# Reading a nanobody interface, substitution by substitution

A lone tryptophan sits on a short strand of the target, a 4Fe-4S ferredoxin-type domain-containing protein from Clostridia. Beside it lie a phenylalanine, a loop, and helices that mix acidic and hydrophobic side chains.

Target sequence: MLGKRYDVFEKIGGRRNMCAECGMNPCHPRCPNAPEPVPVHECVKCGYGILVGDKFWDSPEGKICEECVDDMSAEEILKLCGESLTEAEKEER

Starting nanobody (VHH): EVQLVESGGGLVKPGGSLRLSCAASGFTFSESIMAWFRQAPGKEREFVSAIDKDGITYYARSVKGRFTISRDNAKNSLYLQMNSLRAEDTAVYYCAALIREYDGGEILFNLYWGQGTLVTVSS

All structures and binding effects described here are computed, not measured. Numbering runs sequentially along each chain and follows no antibody scheme.

At the start, the binder's third complementarity-determining region, CDR3, pairs with the backbone of target Phe56, while CDR2 and the framework reach the target's C-terminal stretch. Each step is compared with the incumbent, the best design so far, and its substitutions are carried forward only if the variant ranks higher.

## 1. D52I, Y59R, F109M

Together, D52I, Y59R and F109M lower predicted affinity. In the incumbent, binder Tyr59 shares a backbone hydrogen bond with target Glu89, Phe109 rests against target Trp57, Val69 and Ile77, and Asp52 grazes target Ala74. The variant cannot be placed reliably, so no single substitution can be blamed.

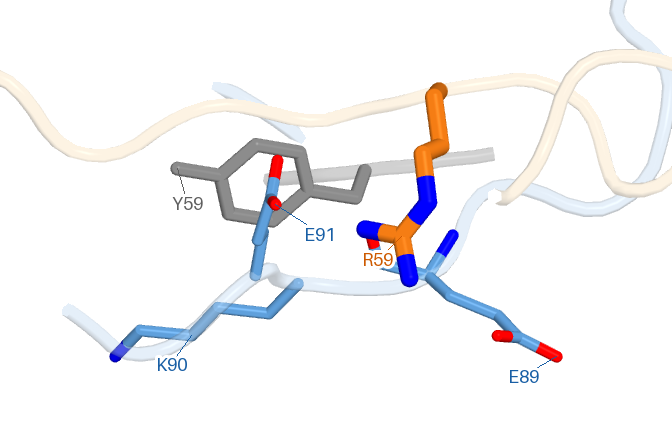
Y59R near target Glu89, Lys90 and Glu91, with the old side chain gray, the new one orange and target residues blue. Throughout, dashed lines are the polar contacts of just the one model drawn; some don't hold up in repeat predictions, and the text doesn't count them.

## 2. D54Y, Y58D

With D54Y and Y58D in CDR2, the design ranks higher and becomes the incumbent. Binder Tyr58 lay against target Ala74, Glu75 and Lys90. In a shifted pose, the aspartate hydrogen-bonds to the backbone of Ala74 and Glu75, which may outweigh repulsion from that glutamate. Binder Tyr54 makes no lasting contact, although its effect is not isolated.

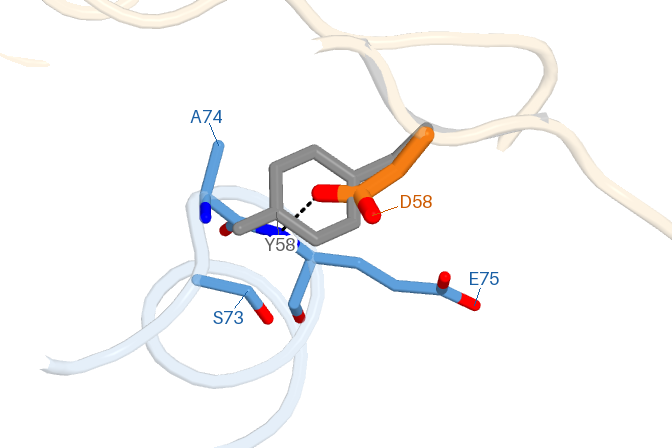
Y58D near target Ser73, Ala74 and Glu75, with the old binder superimposed on the new pose.

## 3. G105Q

Predicted affinity is far lower with G105Q. Binder Gly105, in CDR3, makes a backbone hydrogen bond with target Phe56. Glutamine could in principle do the same, and without a dependable pose the contacts do not explain the drop.

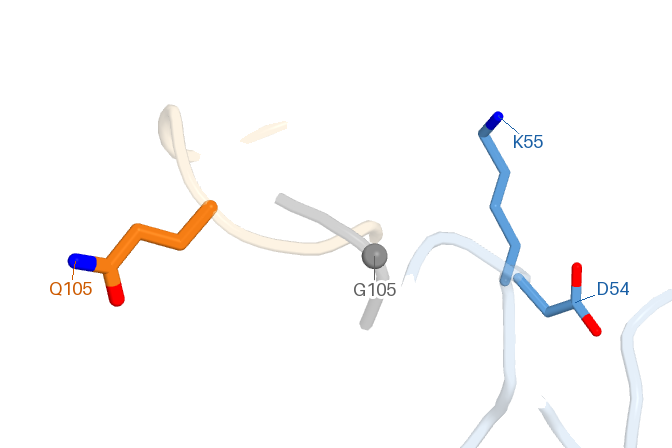
G105Q overlaid on the earlier pose, near target Asp54 and Lys55.

## 4. I33Y, A50V, G105W

The combination of I33Y, A50V and G105W ranks far lower. Binder Tyr33 still meets target Ala74, Val50 presses more closely on target Ala74 and Leu78, and Trp105 adds target Gly53 while keeping the backbone bond. However, the pose shifts and binder Asp58 loses its bond to target Glu75, so the combined bulk may disturb the fit.

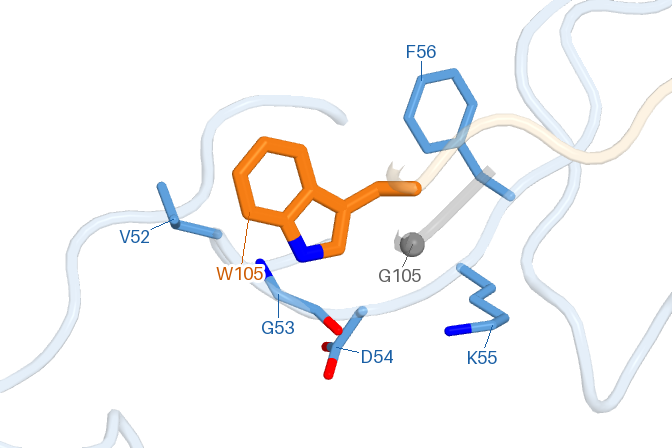
G105W beside target residues Val52 through Phe56.

## 5. L98V

On its own, L98V ranks lower. Binder Leu98, in CDR3, reaches target Ile77, Leu78 and Cys81, whereas the shorter valine reaches only Leu78. Binder Ile33 and Ala35 also close onto that leucine, and Leu111 onto the cysteine, apparently without compensating in this background.

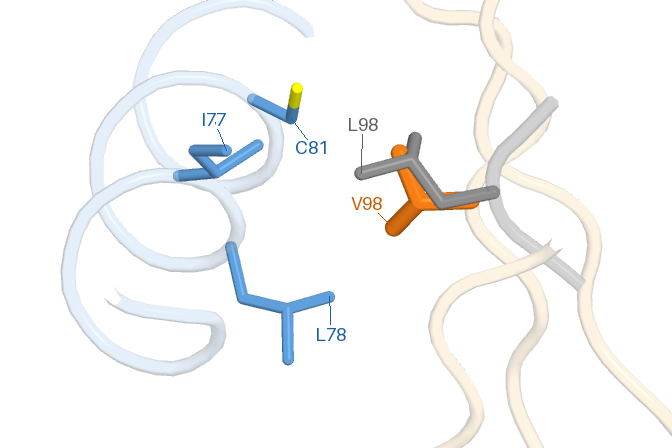
L98V against target Ile77, Leu78 and Cys81.

## 6. I33T, A35I, G105E

Predicted affinity falls sharply with I33T, A35I and G105E. In the incumbent's CDR1, Ile33 touches target Ala74 and Ala35 brushes target Leu78. No reliable pose emerges. Added polarity, crowding at the helix, or a new negative charge near target Asp54 could each contribute.

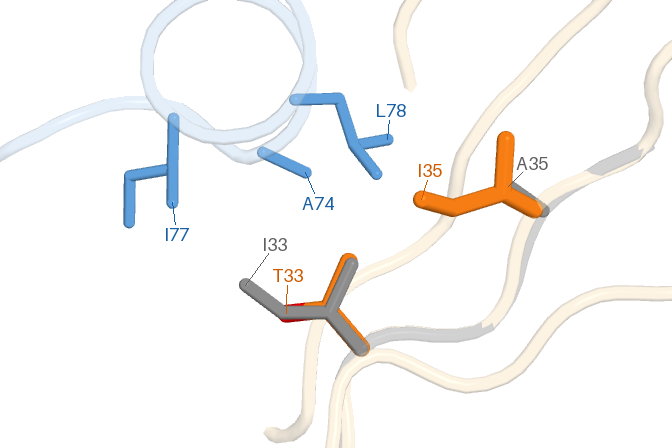
I33T and A35I overlaid on the earlier pose, near target Ala74, Ile77 and Leu78.

## 7. E106Y

E106Y leaves the ranking about level and is not kept. Binder Glu106 sits near the like charge of target Asp58, while tyrosine lies against that aspartate and target Phe56. Replacing repulsion with packing looks helpful, yet brings no clear benefit here.

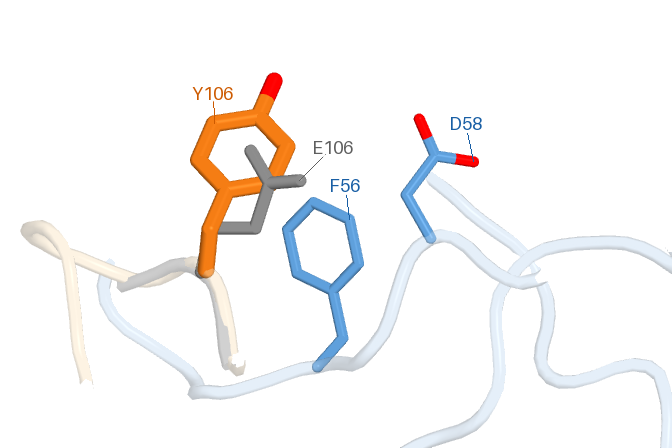
E106Y beside target Phe56 and Asp58.

## 8. L98V, E101S, E106Y

Combining L98V, E101S and E106Y gives higher predicted affinity, and all three enter the incumbent. Binder Val98 again keeps only target Leu78, which binder Ile33 and Ala35 also reach, and Tyr106 again meets target Phe56 and Asp58.

Neither glutamate nor serine at binder position 101 holds a steady contact. Removing negative charge near an acidic target may help, or the substitutions may cooperate. Steps 5 and 7 alone would not foretell this result.

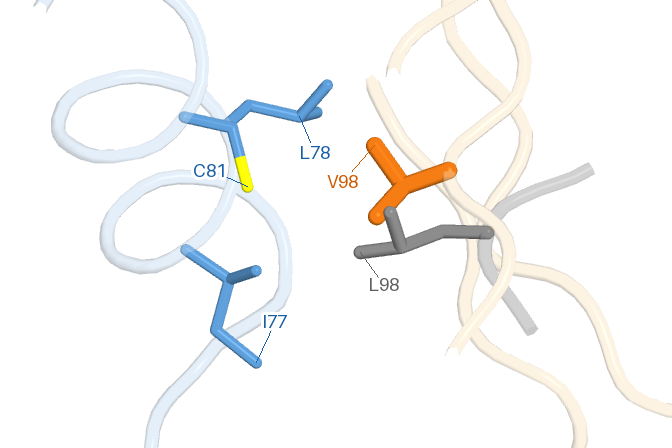
L98V beside target Ile77, Leu78 and Cys81.

## 9. Y54S, V98L

The pair Y54S and V98L ranks far lower, with no trustworthy pose. Binder Tyr54 has no stable contact to lose, and leucine, replacing the valine against target Leu78, was preferred in step 5. The contacts leave this unexplained.

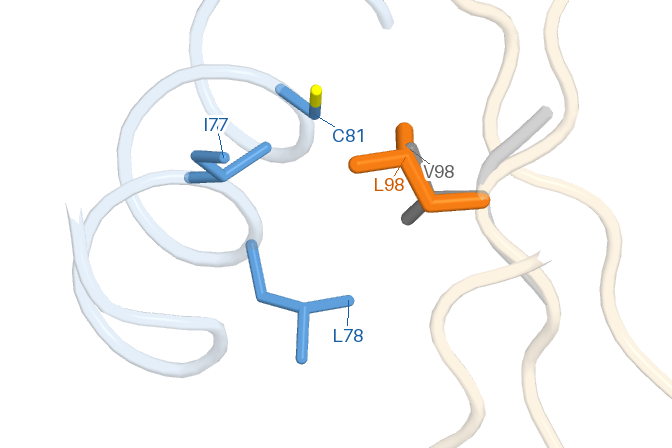
V98L overlaid on the earlier pose, near target Ile77, Leu78 and Cys81.

## 10. Y106R, F109P

Y106R with F109P lowers predicted affinity. Binder Arg106 keeps target Phe56 and forms a salt bridge with target Asp58. Binder Pro109 retains target Trp57 and Cys81 but loses Val69 and Ile77. The smaller hydrophobic footprint plausibly costs more than the charge pair returns.

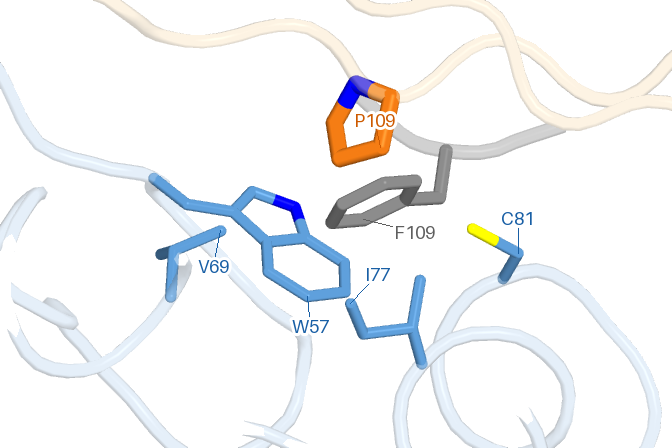
F109P among target Trp57, Val69, Ile77 and Cys81.

## 11. I107D

The single substitution I107D ranks far lower. Binder Ile107 nestles among target Lys55, Phe56, Trp57, Glu66 and Val69, and pairs with the Phe56 backbone. The variant has no credible pose, probably because aspartate would bury a charge in a largely hydrophobic spot beside a glutamate.

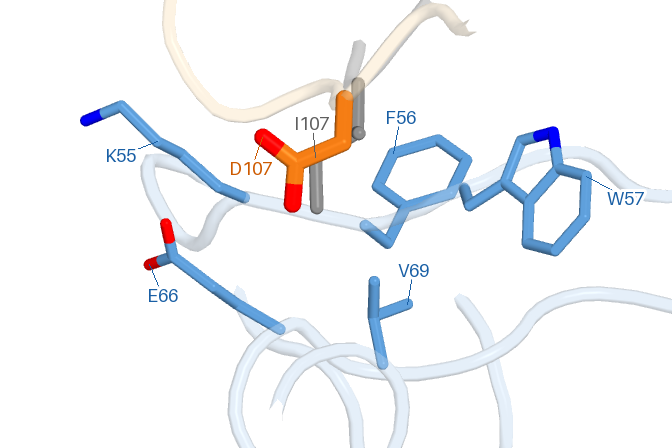
I107D overlaid on the earlier pose, among target Lys55, Phe56, Trp57, Glu66 and Val69.

## 12. L111V

Predicted affinity is essentially unchanged by L111V, so the incumbent stays. Binder Leu111 touches target Cys81 and Leu85, while valine keeps only Cys81. The contact with Leu85 therefore seems to contribute little.

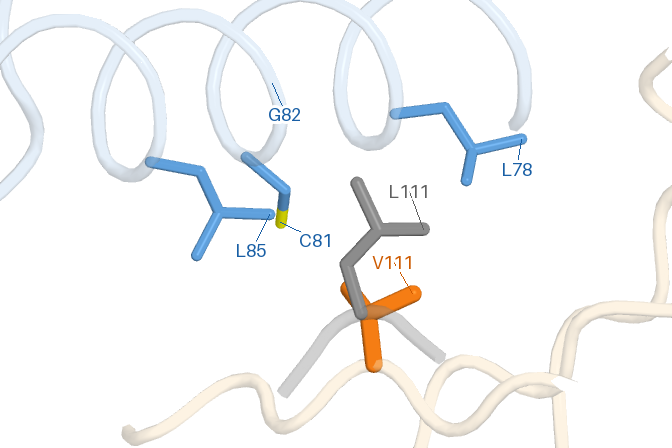
L111V near target Leu78, Cys81, Gly82 and Leu85.

## 13. D58N, R100D, Y102A

A variant carrying D58N, R100D and Y102A ranks far lower and cannot be positioned with confidence. In the incumbent, Arg100 forms salt bridges with target Glu66 and Asp70, and Tyr102 hydrogen-bonds to the same glutamate. Charge reversal is a likely cause, though it comes with loss of the tyrosine and neutralization of binder Asp58.

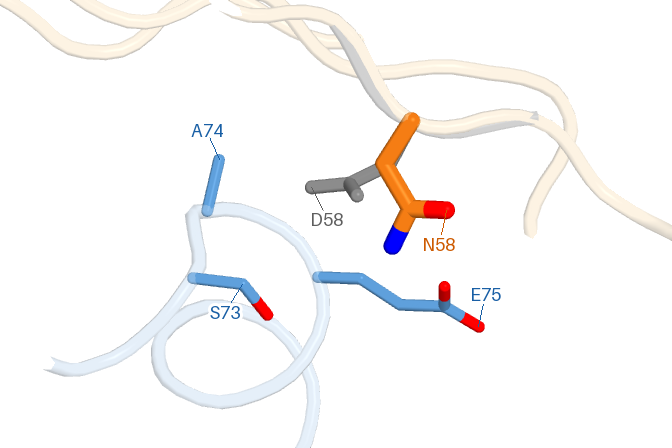
D58N overlaid on the earlier pose, near target Ser73, Ala74 and Glu75.

## 14. D58E, I107L, F109Y

D58E, I107L and F109Y give much lower predicted affinity and an uncertain pose. They lengthen the binder's acid at target Ala74 and Glu75, move a branch point near target Trp57, and add a hydroxyl near target Val69 and Ile77. Each is conservative, suggesting that at least one site is sensitive to shape.

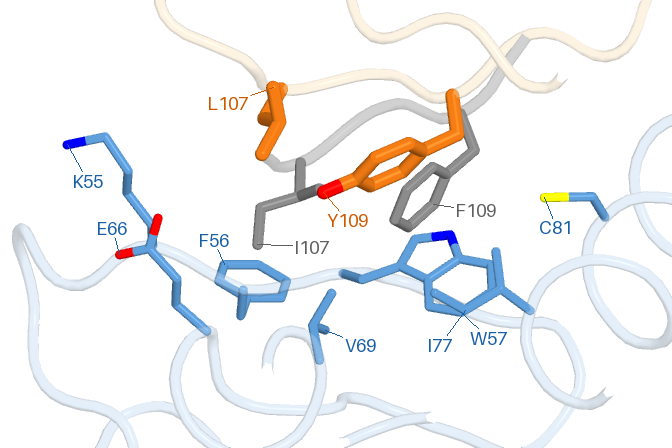
F109Y and I107L overlaid on the earlier pose, near target Phe56, Trp57, Val69 and Ile77.

## 15. A50R, G104A, Y106A

With A50R, G104A and Y106A, the design ranks far lower, and its placement is unresolved. Binder Ala50 only skims target Ala74, Glu75 and Leu78, but arginine may not fit there. The alanines remove the ring lying on target Phe56 and may restrict CDR3 near target Lys55.

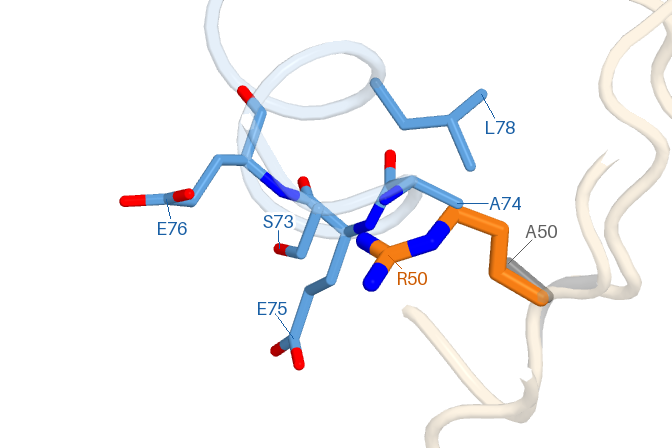
A50R overlaid on the earlier pose, near target Ala74, Glu75 and Leu78.

## 16. G105Q

Predicted affinity is higher with G105Q, which joins the incumbent. Binder Gln105 keeps glycine's backbone bond to target Phe56, adds hydrogen bonds to the backbone of target Leu51, Gly53 and Asp54, and lies along that loop. Binder Gly104 also gains a bond to target Lys55.

An amide can both donate and accept hydrogen bonds, which suits exposed backbone. Yet the same substitution ranked far lower in step 3. The backgrounds differ only by L98V, E101S and E106Y, which may set CDR3 up to accommodate glutamine.

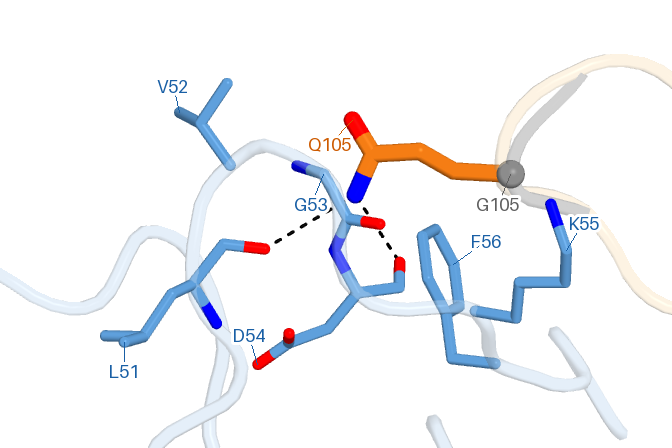
G105Q beside target residues Leu51 through Phe56.

## 17. Y106L, I107K

Y106L plus I107K ranks far lower, without a settled pose. The binder loses its aromatic ring against target Phe56 and puts a charge where isoleucine met target Trp57 and Val69. Step 11 makes the charge the likelier cause.

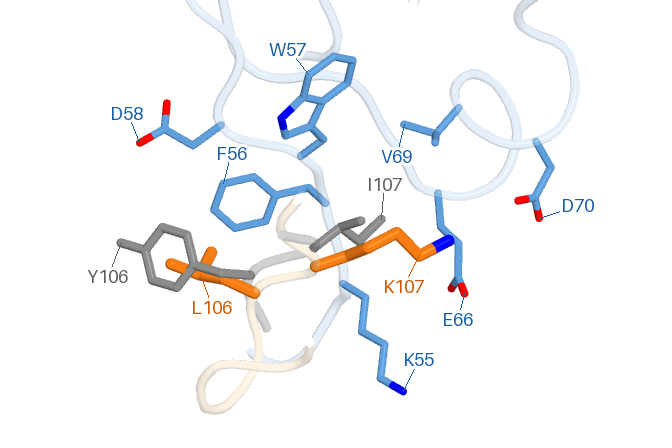
I107K and Y106L overlaid on the earlier pose, near target Phe56, Trp57, Asp58 and Val69.

## 18. R100K, I107F

Predicted affinity drops steeply with R100K and I107F. Binder Lys100 keeps the salt bridge to target Glu66 but loses Asp70. Binder Phe107 retains isoleucine's partners and adds a backbone bond to target Asp58, while Gln105 loses touch with target Val52. The missing bridge or strain from the larger ring may be responsible.

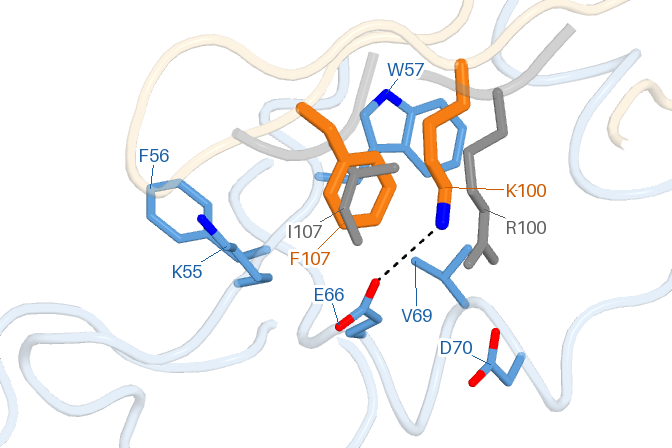
I107F and R100K near target Phe56, Trp57, Glu66, Val69 and Asp70.

## 19. I33M, A35V

The CDR1 substitutions I33M and A35V rank lower. Binder Ile33 spans target Ala74, Ile77 and Leu78, while methionine reaches only Ala74. Binder Val35 still meets target Leu78, but Val98 loses it, and binder Asp58 loses its hydrogen bonds to the helix backbone. Altered packing seems to spread to neighbouring contacts.

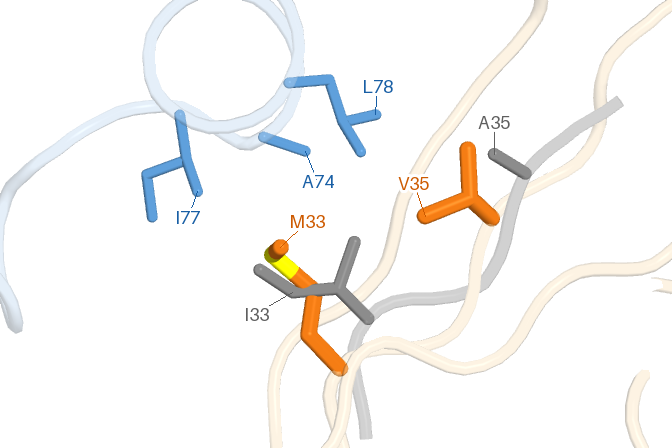
I33M and A35V near target Ala74, Ile77 and Leu78.

## The resulting design and what the target wants

The best design is that of step 16, carrying D54Y, Y58D, L98V, E101S, G105Q and E106Y. It ranks far higher than the start, and its interface is modelled with moderate confidence.

Final sequence: EVQLVESGGGLVKPGGSLRLSCAASGFTFSESIMAWFRQAPGKEREFVSAIDKYGITDYARSVKGRFTISRDNAKNSLYLQMNSLRAEDTAVYYCAAVIRSYDGQYILFNLYWGQGTLVTVSS

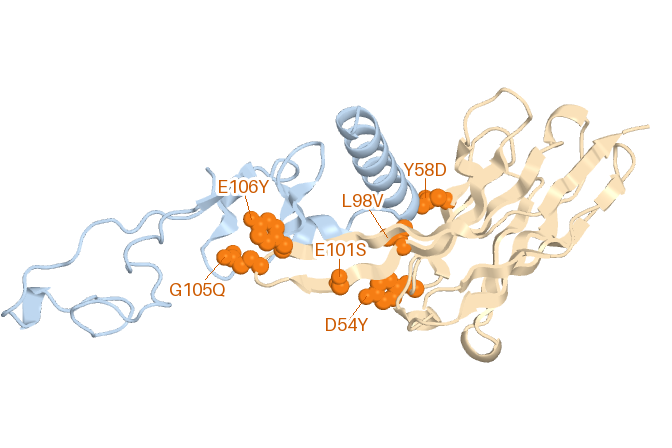
The final complex, with the target pale blue, the binder pale orange and side chains that differ from the start as orange spheres.

The predictions favor a CDR3 that pairs with the backbone of target Phe56 and sets hydrophobic Ile107 and Phe109 against target Trp57 and Val69. Around this core, they favor binder Arg100 bridging target Glu66 and Asp70, with Tyr102 alongside. Binder Gln105 is favored at the target loop, but only in the background containing Val98, Ser101 and Tyr106.

Along the target helix bearing Ala74 and Leu78, the preferred binder uses Asp58 for hydrogen bonds to the backbone and compact nonpolar side chains at positions 33, 35, 50 and 98. Binder position 111 accepts leucine or valine.

The predictions disfavor charge at binder position 107. On the less direct evidence of combined substitutions, they also disfavor replacing Arg100 or Phe109 and enlarging Ala35 or Ala50.